# A helical minibinder against a Halobacillus AbrB-family protein

The binder covers a lysine- and arginine-rich surface made of a short helix, neighbouring strands and several loops. This surface belongs to a Halobacillus looped-hinge helix DNA-binding domain protein of the AbrB family, and the sequence shown may be just one domain of it. All structures and binding effects here are inferred by computation, not observed.

Target: MKQTQKTIDITRKSDFNMPVKWRRKLQIEDGMRVVFKVENNDIVIKPASNKTLDVMSTVGRKGLIYLPKEIRTYFEQKGLKSFHIDIEEVEKAMILTPLKE

Starting binder, 78 residues: MSEEERRMARELAEKLEKVSPELKEYFMEDMGSVEEAYEEAERRGMTEKDERYLEEWFRDIYKDYYNDYEEELRRRNQ

Computed backbone of the complex, before any changes:
Amino acid sequence: MKQTQKTIDITRKSDFNMPVKWRRKLQIEDGMRVVFKVENNDIVIKPASNKTLDVMSTVGRKGLIYLPKEIRTYFEQKGLKSFHIDIEEVEKAMILTPLKE
Amino acid sequence: MSEEERRMARELAEKLEKVSPELKEYFMEDMGSVEEAYEEAERRGMTEKDERYLEEWFRDIYKDYYNDYEEELRRRNQ
């Protein structure tokens, strides 16, 4: 898992732009659907592989990814606002991990 | 993009070219997207919110690639 220096405050922003270098590693293109899963307070984002009832978003132009309201609201209610962004190349996933501080 | 932002991008692109032409290519693609977004916002009438968003986006991309540059430079000095 490659740890980046990038963070996001989900109460301040509803989206972020994934850099080209990450999109190439994760094989993510605009127009692609990604699913959001919550695992131990981590947000796992990966390409949708099938029809699912999971929370999803469509990748926009320039790598724009909107965080679904369900995800933002869930974590806001738990008081978790800031997340560190990591890239898992083997599983082709982006991992948002709560900042420990 | 401001003249300062363009200067910074050109300088980092030159640094990246020296350590990884692939990273330079990705960086230039990202900067192209930022510049396109600036141009679109200017056509609509740049607001303070637009300006902050675009400046943050530029800064995030620049820092991310600059860290990669420094990491590559350290590897070459081993």
């Amino acid at each position: 898992m490659k740890q980046t220096q990038k963070t996001i405050d989900i109460t301040r922003k509803s989206d972020f732009n994934m850099p080209v270098k990450w999109r190439r590693k994760l094989q993510i293109e605009d127009g692609m659907r990604v699913v959001f899963k919550v695992e131990n307070n981590d947000i796992v984002i990966k390409p949708a592989s099938n029809k699912t009832l999971d929370v999803m978003s469509t990748v926009g132009r320039k790598g724009l990814i909107y965080l679904p309201k369900e995800i933002r609201t869930y974590f806001e209610q738990k008081g978790l606002k800031s997340f560190h962004i990591d890239i898992e190349e083997v599983e082709k996933a982006m991992i948002l991990t709560p900042l420990k501080e | 993009m401001s003249e300062e932002e363009r200067r910074m991008a050109r300088e980092l692109a030159e640094k990246l070219e020296k350590v990884s032409p692939e990273l330079k290519e990705y960086f230039m693609e990202d900067m192209g997207s930022v510049e396109e977004a600036y141009e679109e916002a200017e056509r609509r009438g740049m607001t303070e919110k637009d300006e902050r968003y675009l400046e943050e986006w530029f800064r995030d991309i620049y820092k991310d690639y600059y860290n990669d540059y420094e990491e590559e430079l350290r590897r070459r000095n081993q």

The binder's second helix lies against target P19, V20, K21, R23, R24 and loop residue K62. Its third helix runs from target K13 and N17 past K21 to Q5 and K6. Each variant is made from, and compared with, the best design so far.

## E36->K, E56->F, D60->L and N67->L

Grafting these mutations onto the starting design is predicted to loosen its grip. Binder position 36 loses its salt bridge to target K62, 56 those to R12 and K13, and 60 the one to K6, while 67 loses its hydrogen bond to Q5. In exchange, F56 rests on target I8 and F16, L60 on I8 and L67 on K6. The new packing apparently fails to repay the lost polar pairing.

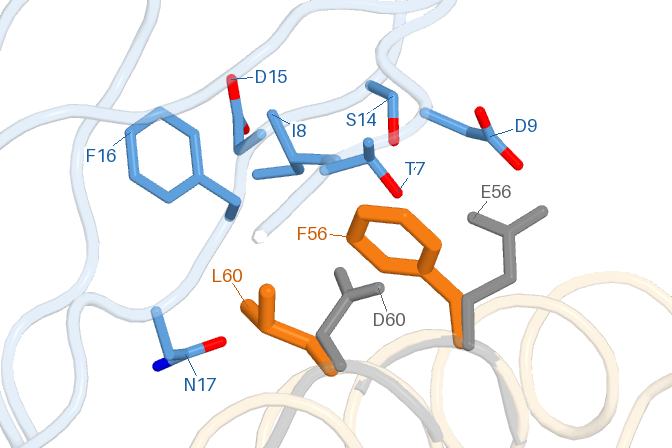
E56->F and D60->L near target I8 and F16, with the old binder laid onto the new pose, old side chains gray, new ones orange and target residues blue. These views use one predicted model apiece and draw its polar contacts as dashes; the text follows the consensus of the predictions, so the two can differ.

## A37->R and E56->M

This pair renders the binder less sticky in the model. Binder R37 lies against target K62, which alanine only grazed, and E36 gains a salt bridge to target R61. However, uncharged M56 gives up target R12 and K13 and finds no stable partner. That loss, or placing arginine beside lysine, could explain the decline.

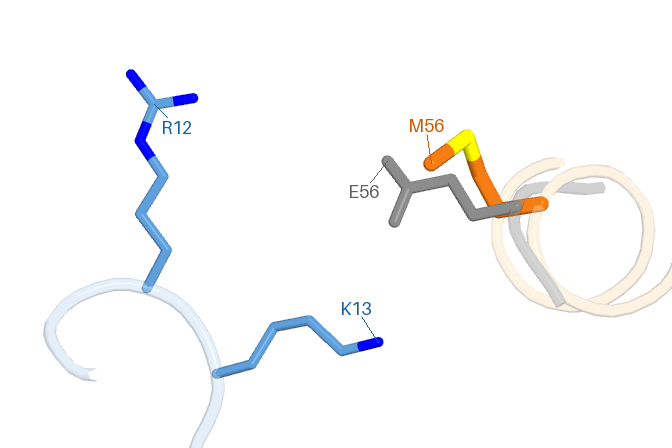
E56->M with target R12 and K13.

## E36->Y, D60->E, Y65->R and N67->S

For predicted binding, this set is very harmful. The original side chains engage target K62, K6, K21 and Q5, respectively. The variant cannot be placed reliably on the target, so its contacts offer no explanation, although arginine at binder position 65 could plausibly repel target K21.

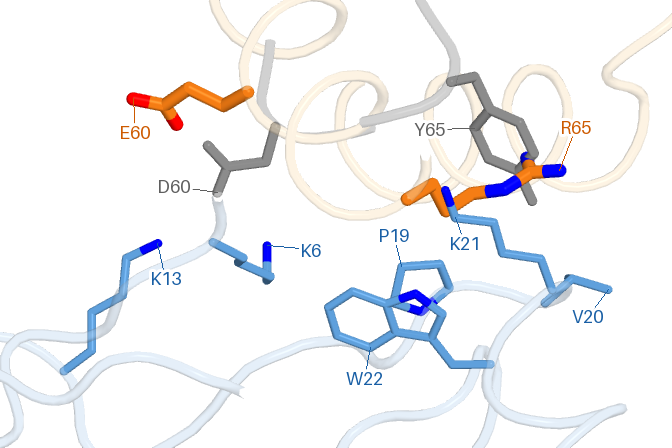
Y65->R and D60->E near target K21 and K6, with the variant laid onto the earlier pose.

## A37->S and K63->N

The A37->S, K63->N mutant is predicted to bind more avidly and becomes the best design so far. Serine's small hydroxyl group hydrogen-bonds to target K62, and binder E36 again picks up target R61. Binder position 63 has no lasting contact before or after, but removing its positive charge may help near this basic surface. Either mutation could contribute.

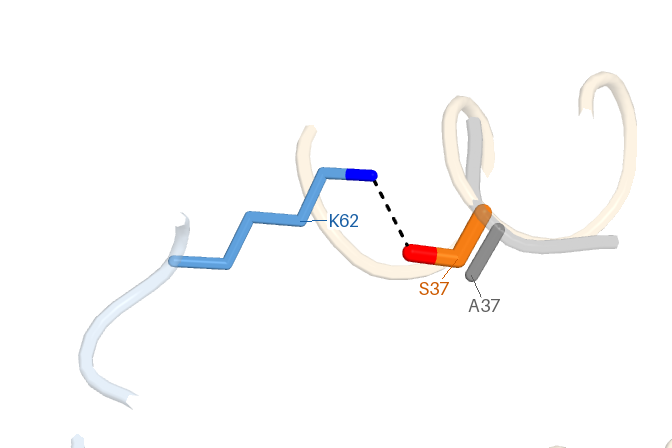
A37->S with target K62.

## S33->Y and D64->E

Adding these mutations improves the modelled grip, and both carry forward. Serine at binder position 33 touches target K62, whereas the tyrosine ring covers R61 as well. Binder E64 keeps aspartate's salt bridge and backbone hydrogen bond to target K21. One carbon longer, it also packs against T4, Q5 and W22 and hydrogen-bonds to the backbone of Q5 and K6. These gains seem to outweigh a lost salt bridge between binder E40 and target R61.

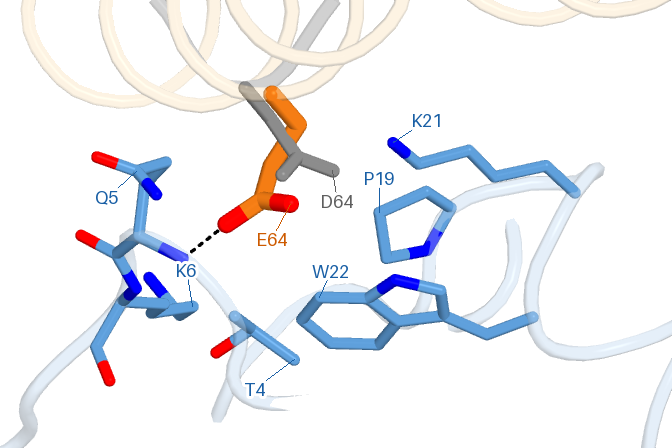
D64->E among target T4, Q5, K6, K21 and W22.

## E36->R, E40->I, E56->A and N63->I

These changes make the binder far less sticky in the prediction. Binder E36 loses its salt bridges to target R61 and K62, E40 to K62, and E56 to R12 and K13, while position 63 loses a faint touch on Q5. None of the replacements holds a contact. Stripping acids from a positively charged interface is the likely cost.

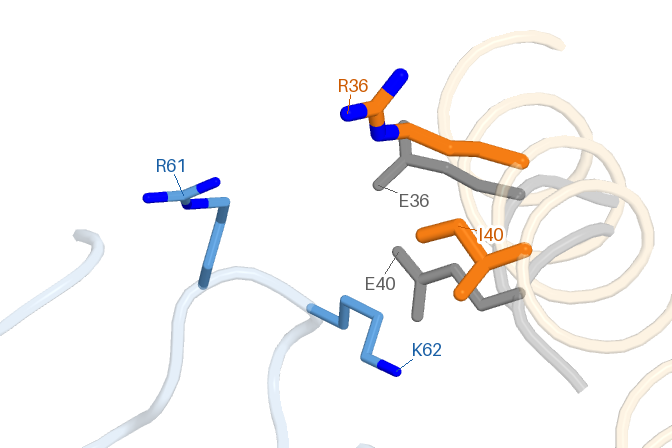
E36->R and E40->I with target R61 and K62.

## E36->Q and S37->E

For computed binding, this pair is harmful. Binder Q36 still leans on target K62 but cannot form salt bridges with it or R61. E37 replaces serine's hydrogen bond with a salt bridge to K62, while binder D30 loses its pairing with target R23. Moving the acid along by one residue does not appear to replace its reach to both loop residues.

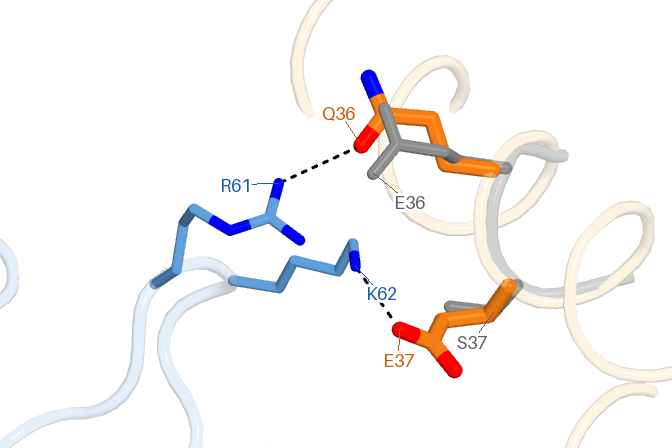
E36->Q and S37->E with target R61 and K62.

## S20->D, Y26->A, Y33->F and N67->A

This mutant is expected to bind more avidly, and all four mutations are kept. Binder A26 retains tyrosine's packing on target V20 and K21 but not R24, and binder L23 now reaches K21, perhaps because the smaller side chain makes room. F33 still covers target R61 and K62, and A67 still touches Q5. D20, in a binder loop, adds negative charge but, like serine, no steady contact. The contacts do not single out a cause.

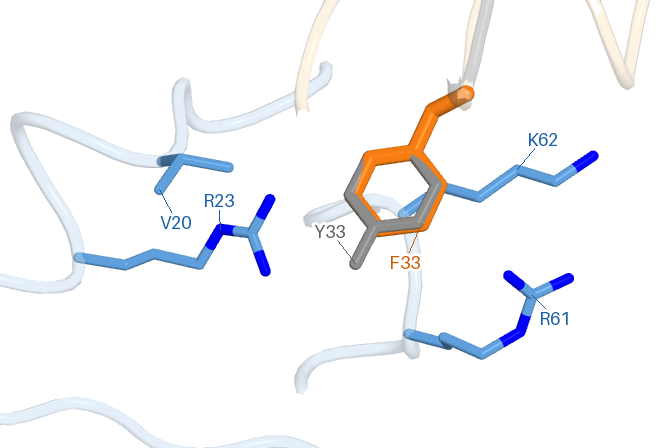
Y33->F with target V20, R23, R61 and K62.

## E25->W, F33->E, W57->Q and E64->Y

Introducing this set greatly loosens the predicted grip, and the binder shifts on the target. Binder position 25 loses its salt bridge to target R24, 33 its packing on R61 and K62, and 57 its packing on N17 and K62. Y64 rests on target P19 in place of glutamate's hydrogen-bond network. Binder E36, S37 and Y53 lose polar contacts too. Removing both rings around target K62 may unseat that end of the interface.

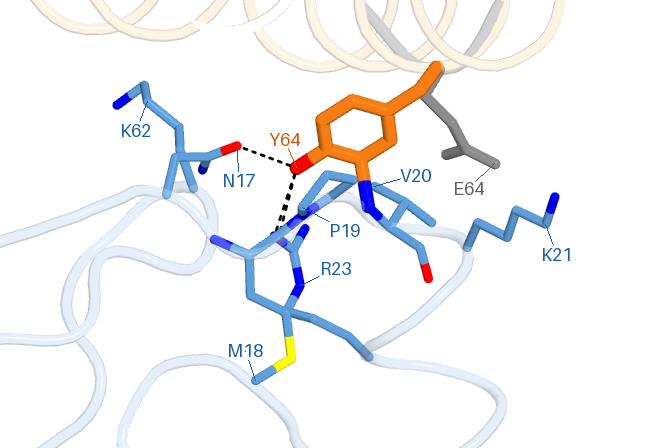
E64->Y near target P19 and K21, with the old binder laid onto the new pose.

## E5->Q and M8->R

These mutations leave the modelled binder about as sticky as before and are not kept. Both lie in the binder's first helix, where neither old nor new side chains hold on to the target. That remoteness probably explains the tolerance.

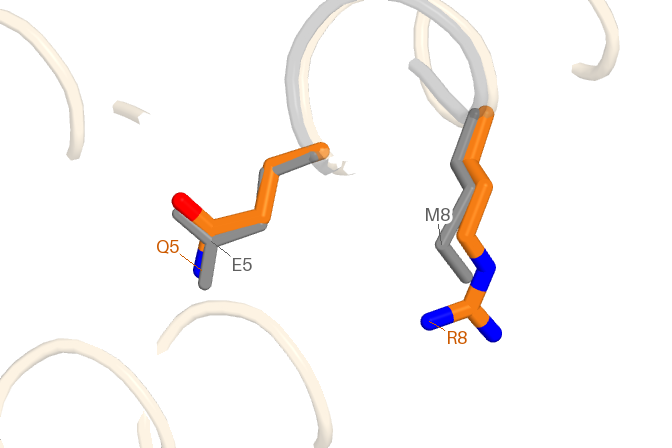
E5->Q and M8->R, with no target residue close enough to draw.

## S37->Q and D60->L

For binding, this pair is predicted to be very harmful. It removes binder S37's hydrogen bond to target K62 and D60's packing and salt bridge with K6. No dependable pose emerges, so the blame cannot be divided, though leucine has no charge to offer a lysine.

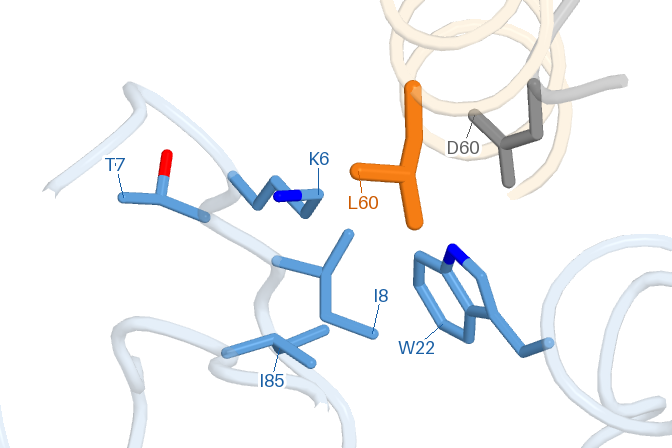
D60->L near target K6, I8 and W22.

## F33->Y and E35->A

The F33->Y, E35->A mutant should bind much as the best design so far does, by prediction, and is not adopted. Either ring at binder position 33 packs on target R61 and K62, suggesting that the hydroxyl matters little. Binder position 35 has no regular target partner in either form.

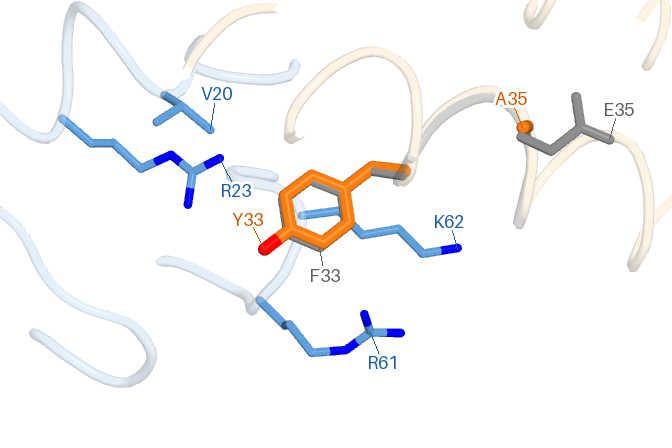
F33->Y and E35->A with target V20, R23, R61 and K62.

## A26->V, D30->S, Y53->N and E56->D

Grafting in these mutations sharply weakens the computed grip and leaves the pose uncertain. Beforehand, binder A26 touches target V20 and K21, Y53 hydrogen-bonds to N17, and E56 pairs with K13. Binder D30 packs on target P19 and V20, hydrogen-bonds to the V20 backbone and pairs with R23. Serine is unlikely to do all those jobs, and the shorter N53 and D56 may fall short of their partners.

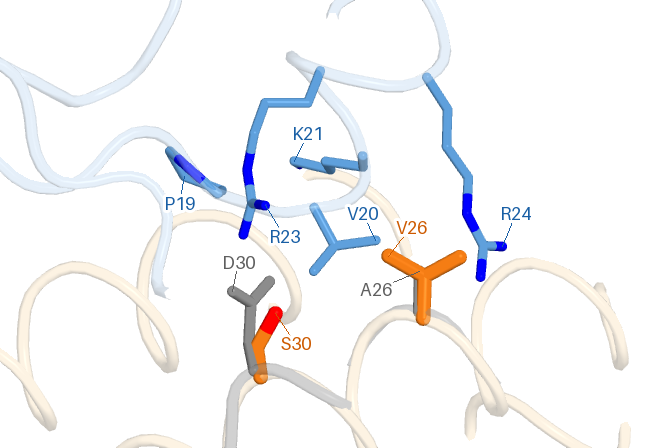
D30->S and A26->V near target P19, V20 and R23, with the variant laid onto the earlier pose.

## Y53->F and D68->N

These conservative changes render the binder far less sticky in the model, with no trustworthy pose. Phenylalanine lacks the hydroxyl that binder Y53 can use to bond to target N17. Asparagine lacks the charge that pairs binder D68 with target K2 and K21. Since the shapes hardly change, at least one of these polar groups seems important.

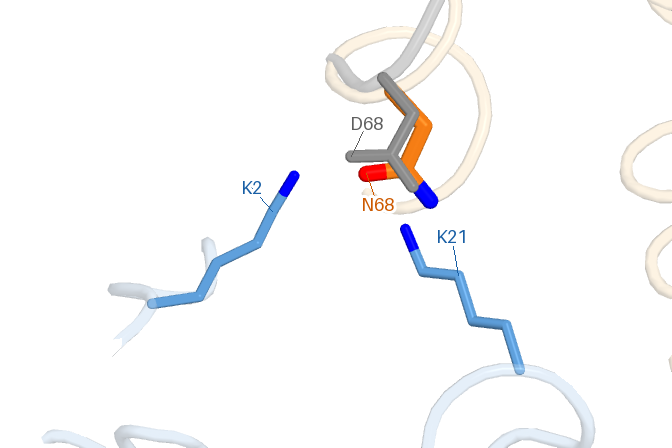
D68->N with target K2 and K21, the variant laid onto the earlier pose.

## D30->M, F33->S, E56->W and Y65->I

For predicted binding, this combination is severely harmful. It removes the binder acids that pair with target R23 and K13, the ring covering R61 and K62, and the tyrosine that packs on K21 and bonds to its backbone. Without a credible pose, no single loss can be held responsible.

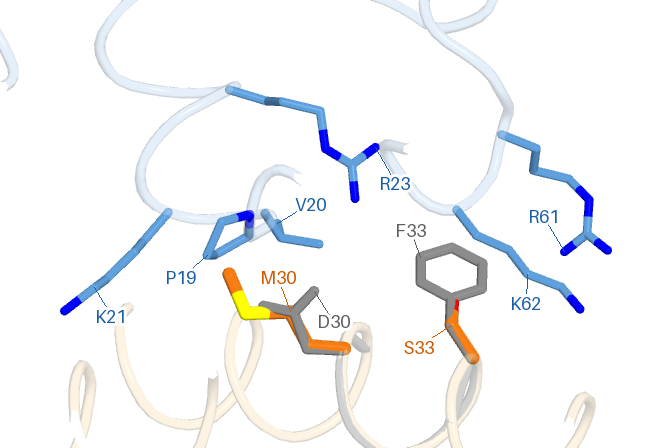
D30->M and F33->S near target V20, R23, R61 and K62, with the variant laid onto the earlier pose.

## E25->K, D30->A, E64->M and A67->F

This mutant is expected to bind far less avidly, and its placement is unresolved. Binder K25 reverses a charge paired with target R24. A30 and M64 lack the carboxylates that bond to the target backbone at V20 and at Q5 and K6, respectively. F67 adds bulk where alanine touches target Q5. Any of these could contribute.

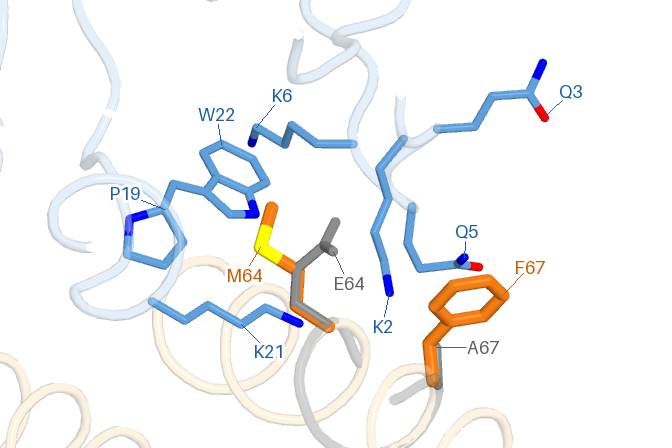
E64->M and A67->F near target Q5, K6 and W22, with the variant laid onto the earlier pose.

## What this target wants from a binder

The best design overall carries S20->D, Y26->A, S33->F, A37->S, K63->N, D64->E and N67->A. It is predicted to bind far better than the start, with a confidently modelled interface.

Final binder: MSEEERRMARELAEKLEKVDPELKEAFMEDMGFVEESYEEAERRGMTEKDERYLEEWFRDIYNEYYADYEEELRRRNQ

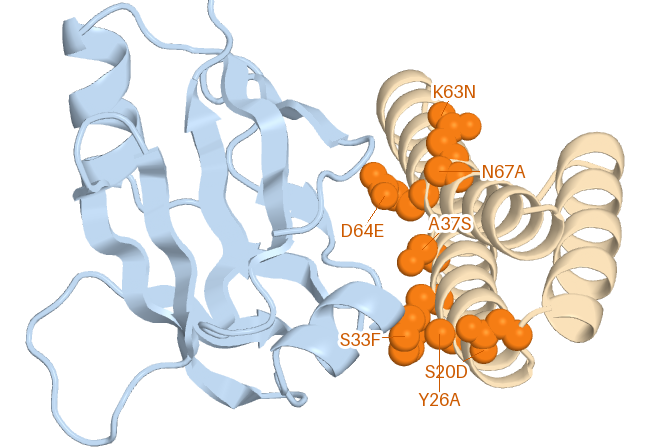
The whole final complex, with the target pale blue, the binder pale orange and side chains that differ from the start as orange spheres.

The predictions favor acids facing the target's basic residues: binder E25 and E29 at R24, D30 at R23, E36 and E40 at the R61 and K62 loop, E56 at K13, D60 at K6, and D68 at K2 and K21. At binder position 64, they favor glutamate, which reaches the backbone of target Q5 and K6.

Around target K62, the favored arrangement is phenylalanine or tyrosine at binder position 33, W57 alongside and a small serine at 37. Binder Y53 and Y65 supply hydrogen bonds to target N17 and the K21 backbone, I61 covers P19, and alanine suffices at 26 and 67.

The predictions argue against neutralizing or reversing the interface acids, trading them for hydrophobic side chains, or removing the rings around target K62. Because every variant combines mutations, these preferences are firmer as a pattern than at any single position.